Side-chain replacements in an antibody Fv against a bacterial copper chaperone

The surface that this antibody Fv covers on its target, a bacterial copper chaperone, runs from a helix through a short glycine-containing loop into a strand, and takes in a neighboring loop near the N-terminus. It offers acidic side chains, small hydrophobic patches and exposed backbone.

Target sequence: MTITLTVNGMNCGHCTQTITKAIMAIDAKATVETDIPSKTVKVSTEVDREKISAAVVDAGYDVLSIV

Starting design: VH: EVQLVQSGAEVKKPGSSVKVSCKASGGTLSKSVFSWVRQAPGQGLEWMGGIDLISGTTNYAQKFQGRVTITADESTSTAYMELSSLRSEDTAVYYCARRPTEHSYLIRSWGQGTLVTVSS VL: NFMLTQPHSVSESPGKTVTISCTRSSGNIGDYAIYWYQQRPGSAPTTVIYRVNLRASGVPDRFSGSIDSSSNSASLTISGLKTEDEADYYCQSNDDITKVIVFGGGTKLTVL

The predicted pose of the binder on its target:
């Protein structure tokens, strides 16, 4: 399953690493692709999208949308 | 998880200043941004400003610019808000509020509030 | 800057559904985070909704949020109303340029 999050506040390489680590902590098999210009985080995972979103919020970033 | 404990209630005269403290404990406090939010009796929440605990960078609501000073002591995990030239309209409960990082506007923690009464 | 406008009060009977609106005066609401806070009498606020429909830990699933881009508003919906839901509710958003936080005026929910 691929989930695309739009994330505010993700503006640096450290930000993308923090978000990636937070997602992989709840699903070690996840594939995470970040793109700062588009504010997107694409996640290939079997974990529920609300849990993925909660992990990003808990890492300190605003989630604007999930598709 | 992070607990915010504020200093006690104060009674002040018009024209004086008040300084409220907010000590954070528990959890991870790195990169925290502390905000101050007040609530006059029977009124809504009003953001006053904030400070990034690590960088010391401050940001103030325009209404309070020039009267409010927000500082922090990183070593004690304590934020301070000082409001000068007090008027009766400044009677309110003052809350400290914590955002875990500069990258989010979510307030995750609130202090218990400090009542400041300004009376002649 | 911008303003967030909420109704001053709403009321509804136990078991019913209520919706509290929050309208942003400028800027597309979908481009900004929207948060909802509950404040019971005599207490500090607590977080309810982390934007559209992401609930804080311990918040019942009868609380939900939504965005309506055509009216530039967010809504907090509470179904199955309980007397314990009686509180003031505040929406919150930000300004990306000035990095300020703005609260709505607050809505008193009465459960009759």
């Amino acid at each position: 399953m691929t989930i695309t999050l739009t994330v505010n506040g993700m503006n640096c390489g450290h930000c993308t690493q923090t978000i990636t680590k937070a997602i992989m902590a709840i699903d070690a098999k996840a594939t995470v692709e970040t793109d700062i210009p588009s504010k997107t985080v694409k996640v290939s995972t079997e974990v529920d999208r609300e849990k993925i979103s909660a992990a990003v919020v808990d890492a300190g970033y605003d989630v604007l949308s999930i598709v | 998880e992070v607990q915010l404990v504020q200093s006690g209630a104060e009674v002040k005269k018009p024209g004086s200043s008040v300084k409220v403290s907010c000590k954070a404990s528990g959890g991870t406090l790195s990169k925290s941004v502390f905000s101050w939010v007040r609530q006059a009796p029977g009124q809504g929440l009003e953001w006053m400003g904030g400070i990034d605990l690590i960088s010391g960078t401050t940001n103030y609501a325009q209404k309070f610019q020039g009267r409010v000073t927000i500082t922090a002591d990183e070593s004690t995990s304590t934020a301070y808000m000082e409001l000068s030239s007090l008027r009766s309209e400044d009677t309110a409960v003052y809350y400290c509020a914590r955002r875990p990082t500069e990258h989010s506007y979510l307030i995750r923690s609130w202090g218990q509030g400090t009542l400041v009464t300004v009376s002649s | 800057n911008f303003m967030l406008t909420q109704p001053h009060s709403v009321s509804e009977s136990p078991g019913k559904t209520v919706t509290i609106s929050c309208t942003r005066s400028s800027g597309n609401i979908g481009d900004y985070a929207i948060y909802w806070y509950q404040q019971r009498p005599g207490s500090a606020p607590t977080t309810v909704i982390y934007r559209v429909n992401l609930r804080a830990s311990g918040v019942p699933d009868r609380f939900s949020g939504s965005i309506d881009s055509s009216s530039n508003s967010a809504s907090l919906t509470i179904s199955g109303l309980k007397t314990e839901d009686e509180a003031d509710y505040y929406c919150q958003s930000n300004d990306d340029i000035t990095k300020v936080i703005v609260f709505g005026g607050g809505t008193k929910l009465t459960v009759l």

All structures and binding outcomes here are computed predictions, not measurements. Binder residues carry H: for the heavy chain or L: for the light chain, target residues have no prefix, and numbering is sequential along each chain.

In the starting design, the third heavy-chain loop, CDR-H3, hydrogen bonds to the target backbone through H:T101 and H:H103 and forms a salt bridge from H:R108 to D58. H:S104, L:Y35 and the backbone of H:Y105 all hydrogen bond to D62. L:Y50 and L:L54 rest on the helix, and L:R51 bonds to the backbone of L64. Each trial modifies the best design so far and is compared with it.

Trial 1 makes the replacement H:H103W, which ranks lower than the start. The histidine hydrogen bonds to the backbone of G9 and fits against G9, C15 and Y61. The variant cannot be placed reliably on the target, possibly because tryptophan is too large to keep that fit.

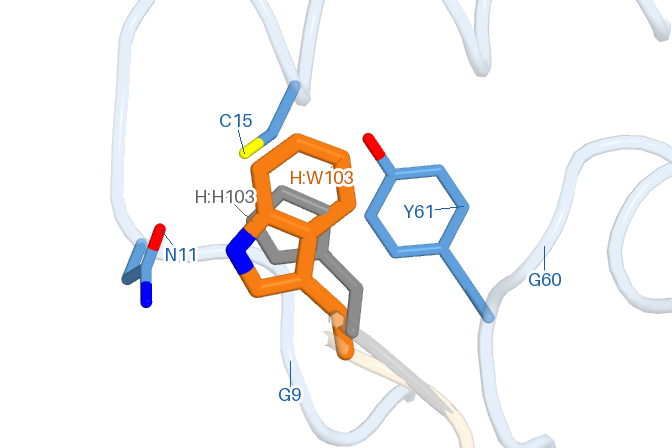
H:H103W laid onto the earlier pose near G9, C15 and Y61, with the old side chain gray, the new one orange and target residues blue. The close-ups each come from a single predicted structure, whose polar contacts are dashed; the description keeps to bonds found in a majority of the models.

Trial 2, H:Y105F, leaves predicted binding about the same, and tyrosine stays. Both residues bond to D62 through their backbone, so the tyrosine hydroxyl appears dispensable.

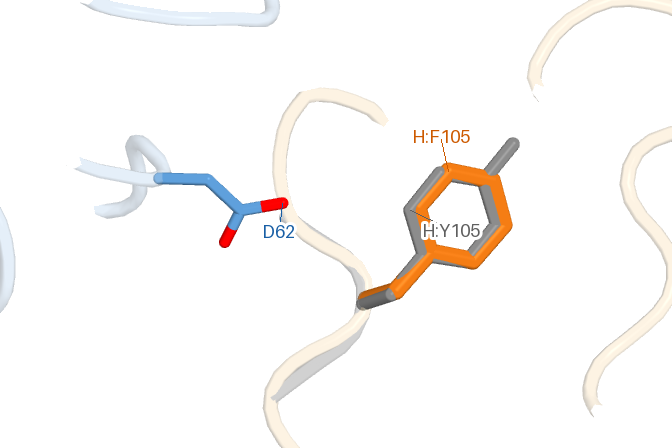
H:Y105F beside D62.

Trial 3 combines H:T101H with L:Y35K and underperforms in silico. The threonine lies against G60 and bonds to its backbone, while the tyrosine both touches and bonds to D62. No dependable pose emerges for the variant. Lysine might seem a natural partner for aspartate, but it lacks the ring's packing surface, and histidine may crowd G60. Either change could be responsible.

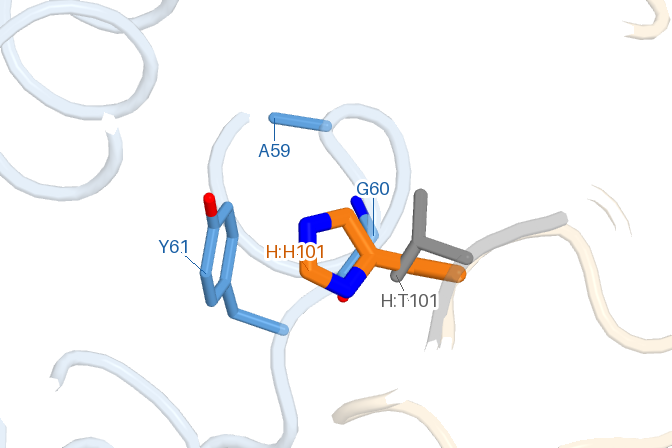
H:T101H superimposed on the earlier pose, with A59, G60 and Y61.

Trial 4 introduces L:N53G, and predicted binding is far stronger, making this the best design so far. Neither asparagine nor glycine keeps a steady contact with the target, but elsewhere the backbone of L:D31 gains a hydrogen bond to N8. Glycine allows backbone angles that other residues disfavor and may help the light-chain loops settle, although the contacts alone do not explain so large an effect.

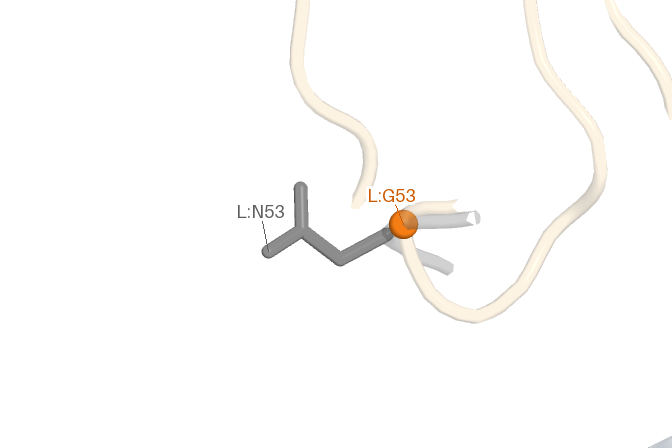
L:N53G, with no target residue near enough to be drawn.

In trial 5, H:R108Y is predicted to destabilize the complex greatly. Arginine pairs with the carboxylate of D58, whereas the tyrosine variant has no well-defined placement. A neutral ring cannot form that salt bridge, which likely accounts for the loss.

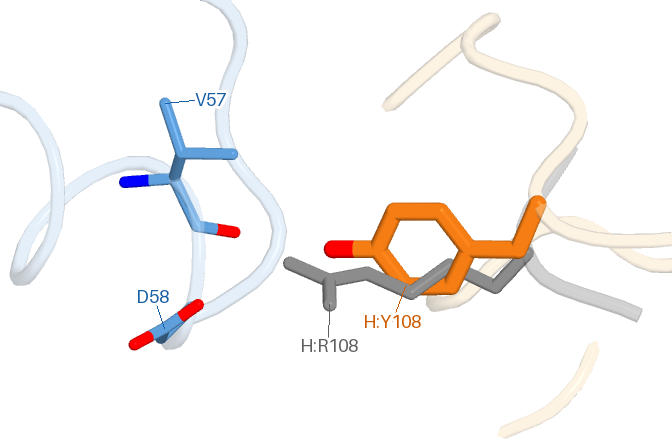
H:R108Y with V57 and D58.

Trial 6 pairs H:S104H with L:D96S and ranks far lower. The serine at H:104 nestles against G60 and Y61 while bonding to D62, and L:D96 only grazes N8 and K39. The variant's position is uncertain. Crowding by histidine in the serine's small space is plausible, but the two effects are not separated.

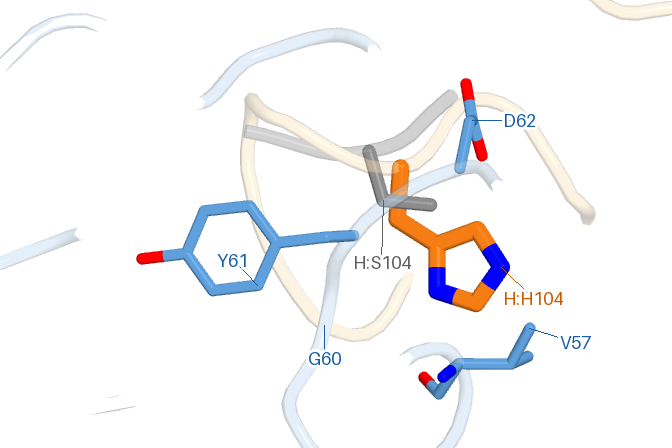
H:S104H among V57, G60, Y61 and D62.

With L:A33D in trial 7, predicted binding is far weaker. Alanine sits directly against D62, and the variant yields no trustworthy pose. Aspartate would put one negative charge beside another at a site already surrounded by binder residues, so repulsion and the cost of shedding water are likely causes.

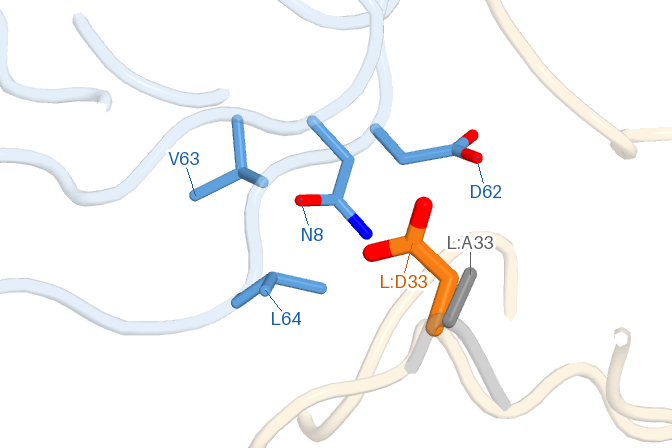
L:A33D laid onto the earlier pose, with N8, D62, V63 and L64.

Trial 8 tests H:Y105N, which is predicted to bind worse. The backbone bond to D62 survives, and H:S104 even gains a backbone-to-backbone bond with G60, so the contacts do not explain the decline. Since phenylalanine is tolerated, an aromatic ring here may help support the loop.

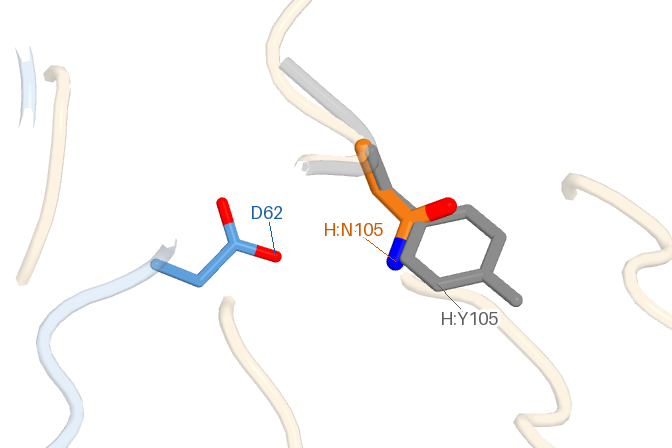
H:Y105N next to D62.

Trial 9 joins H:R108V to L:L54N and underperforms by a wide margin in silico. Beforehand, the arginine pairs with D58 and the leucine covers S53, A54 and V57; afterward, the complex cannot be modelled with confidence. Losing the charge would echo trial 5, and polar asparagine may suit the helix patch poorly, but their shares are unknown.

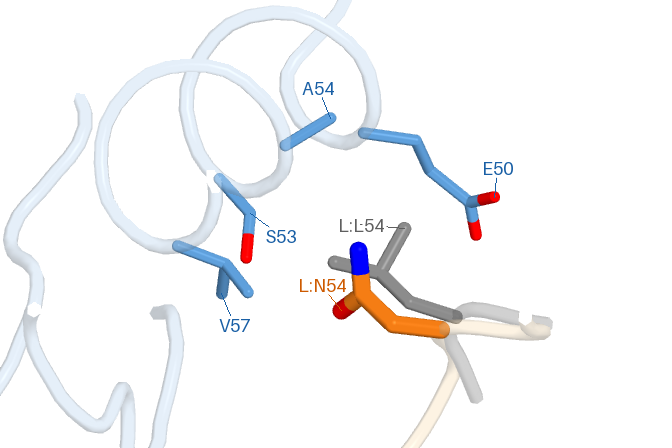
L:L54N overlaid on the earlier pose beside E50, S53, A54 and V57.

Trial 10 makes L:D31N and L:Y32N together and ranks higher, so both are carried forward. Position L:31 keeps its backbone bond to N8, position L:32 still only brushes N8 and L64, and L:L54 gains contact with E50. Removing a negative charge near an acidic surface may help, as may dropping a little-used ring, but neither replacement can be credited alone.

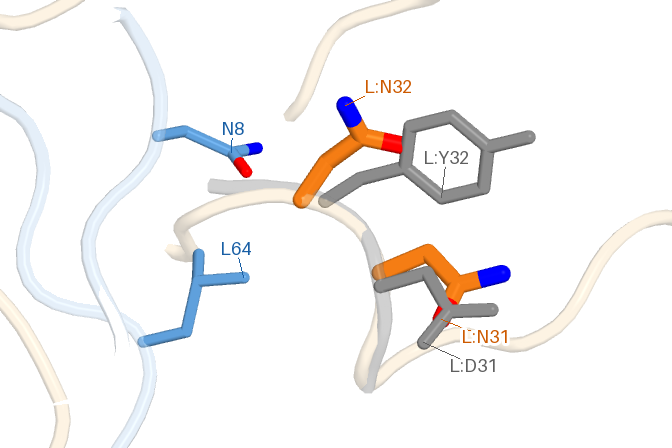
L:D31N and L:Y32N with N8 and L64.

Trial 11, L:N32M, is predicted to destabilize the complex. Methionine touches N8 and L64 as lightly as asparagine does, yet packing is lost between H:S104 and G60, L:Y35 and D62, and L:L54 and E50. The longer side chain may shift how the Fv sits, which would be consistent with the earlier gain when bulky tyrosine is removed.

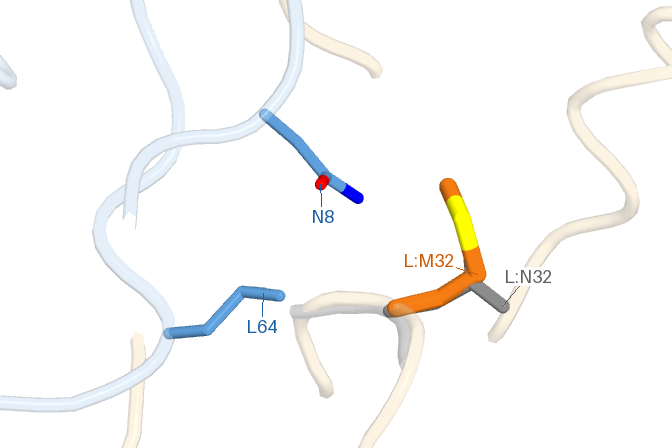
L:N32M near N8 and L64.

In trial 12, H:S104T ranks about level and is not adopted. Threonine preserves the serine's contacts with G60, Y61 and D62 and adds a backbone-to-backbone bond with G60. The site seems to have room for an extra methyl group, but an added hydrogen bond need not improve a design.

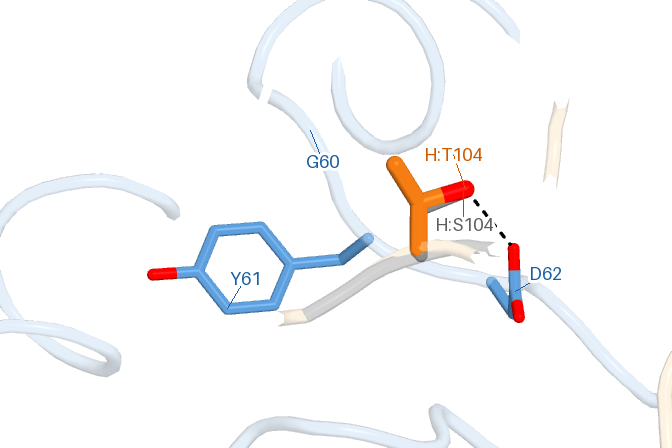
H:S104T against G60, Y61 and D62.

Trial 13 introduces H:P100K, which is predicted to bind better and becomes the best design so far. Proline makes no lasting target contact, whereas lysine hydrogen bonds to the backbone of D58. Its long side chain can carry a positively charged donor to this acidic end of the helix. Releasing proline's constraint on the loop may also contribute.

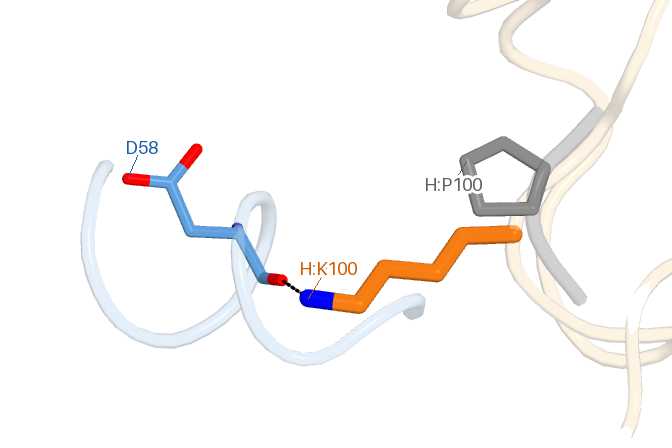
H:P100K beside D58.

Trial 14 combines H:Y105K and H:L106N, and predicted binding is far weaker. The backbone bond from H:105 to D62 dwindles to a marginal contact. Position H:106, which skims V57 and D62 as leucine, skims only V57 as asparagine, and L:N31 loses its bond to N8. Exchanging adjacent hydrophobic side chains for polar ones may unsettle CDR-H3.

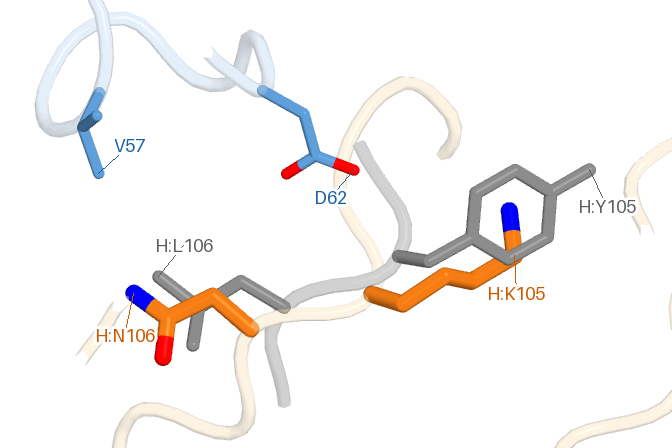
H:Y105K and H:L106N with V57 and D62.

Trial 15 makes H:Y105K alone, and it too ranks far lower. Here the backbone bond to D62 persists, so the target contacts give no explanation, but lysine is evidently sufficient for a large drop. Taken with the phenylalanine and asparagine variants, this suggests that the ring has a structural role even though the backbone makes the bond.

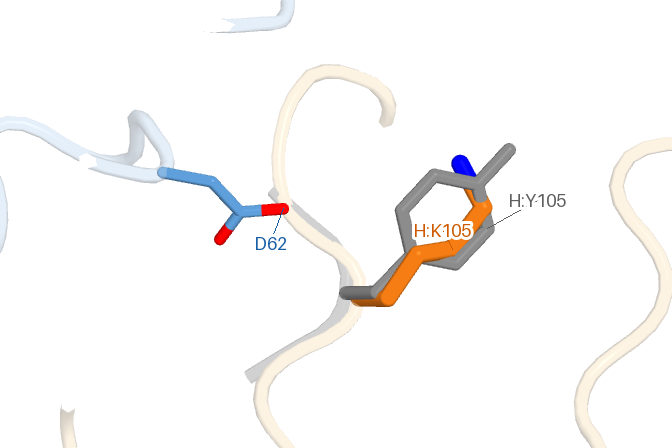
H:Y105K near D62.

Trial 16, L:D96N, produces no clear change in predicted binding, and aspartate is retained. In the best design so far, L:D96 hydrogen bonds to N8, which the asparagine scarcely reaches. That bond appears to add little, or its loss is offset by removing a negative charge.

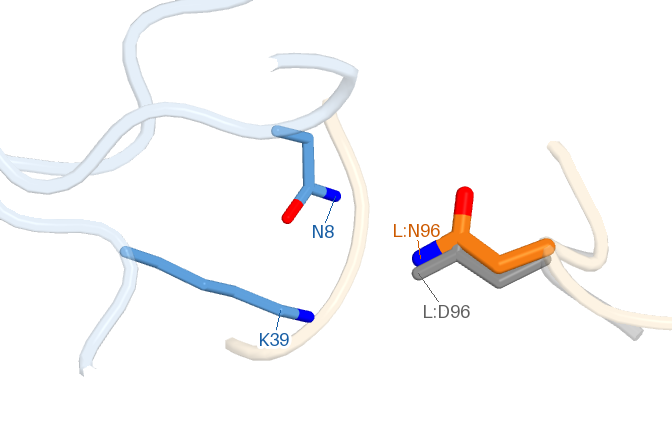
L:D96N with N8 and K39.

The best design overall is that of trial 13, carrying L:N53G, L:D31N, L:Y32N and H:P100K. It ranks far higher than the start, and its interface is predicted with confidence.

Final design: VH: EVQLVQSGAEVKKPGSSVKVSCKASGGTLSKSVFSWVRQAPGQGLEWMGGIDLISGTTNYAQKFQGRVTITADESTSTAYMELSSLRSEDTAVYYCARRKTEHSYLIRSWGQGTLVTVSS VL: NFMLTQPHSVSESPGKTVTISCTRSSGNIGNNAIYWYQQRPGSAPTTVIYRVGLRASGVPDRFSGSIDSSSNSASLTISGLKTEDEADYYCQSNDDITKVIVFGGGTKLTVL

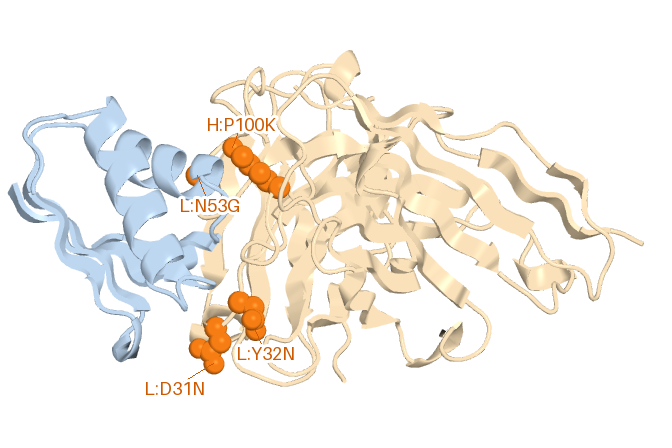
The whole final complex, with the target pale blue, the binder pale orange and side chains that differ from the start as orange spheres.

Against this target, the predictions favor a binder that treats D58 and D62 differently. D58 is best met by positive side chains, with arginine at H:108 for its carboxylate and lysine at H:100 for its backbone. D62 is surrounded by neutral partners: a small hydroxyl residue at H:104, tyrosine at L:35, alanine at L:33 and the backbone of an aromatic residue at H:105. Around these, the favored design keeps H:T101, H:H103 and L:R51 bonded to exposed target backbone, and L:Y50 and L:L54 against the helix.

At the margins, the predictions favor glycine at L:53 and the asparagine pair at L:31 and L:32. They argue against an acid facing D62, loss of the arginine at H:108, a polar nonaromatic residue at H:105, and added bulk at H:103, at L:32 and possibly, beyond threonine, at H:104.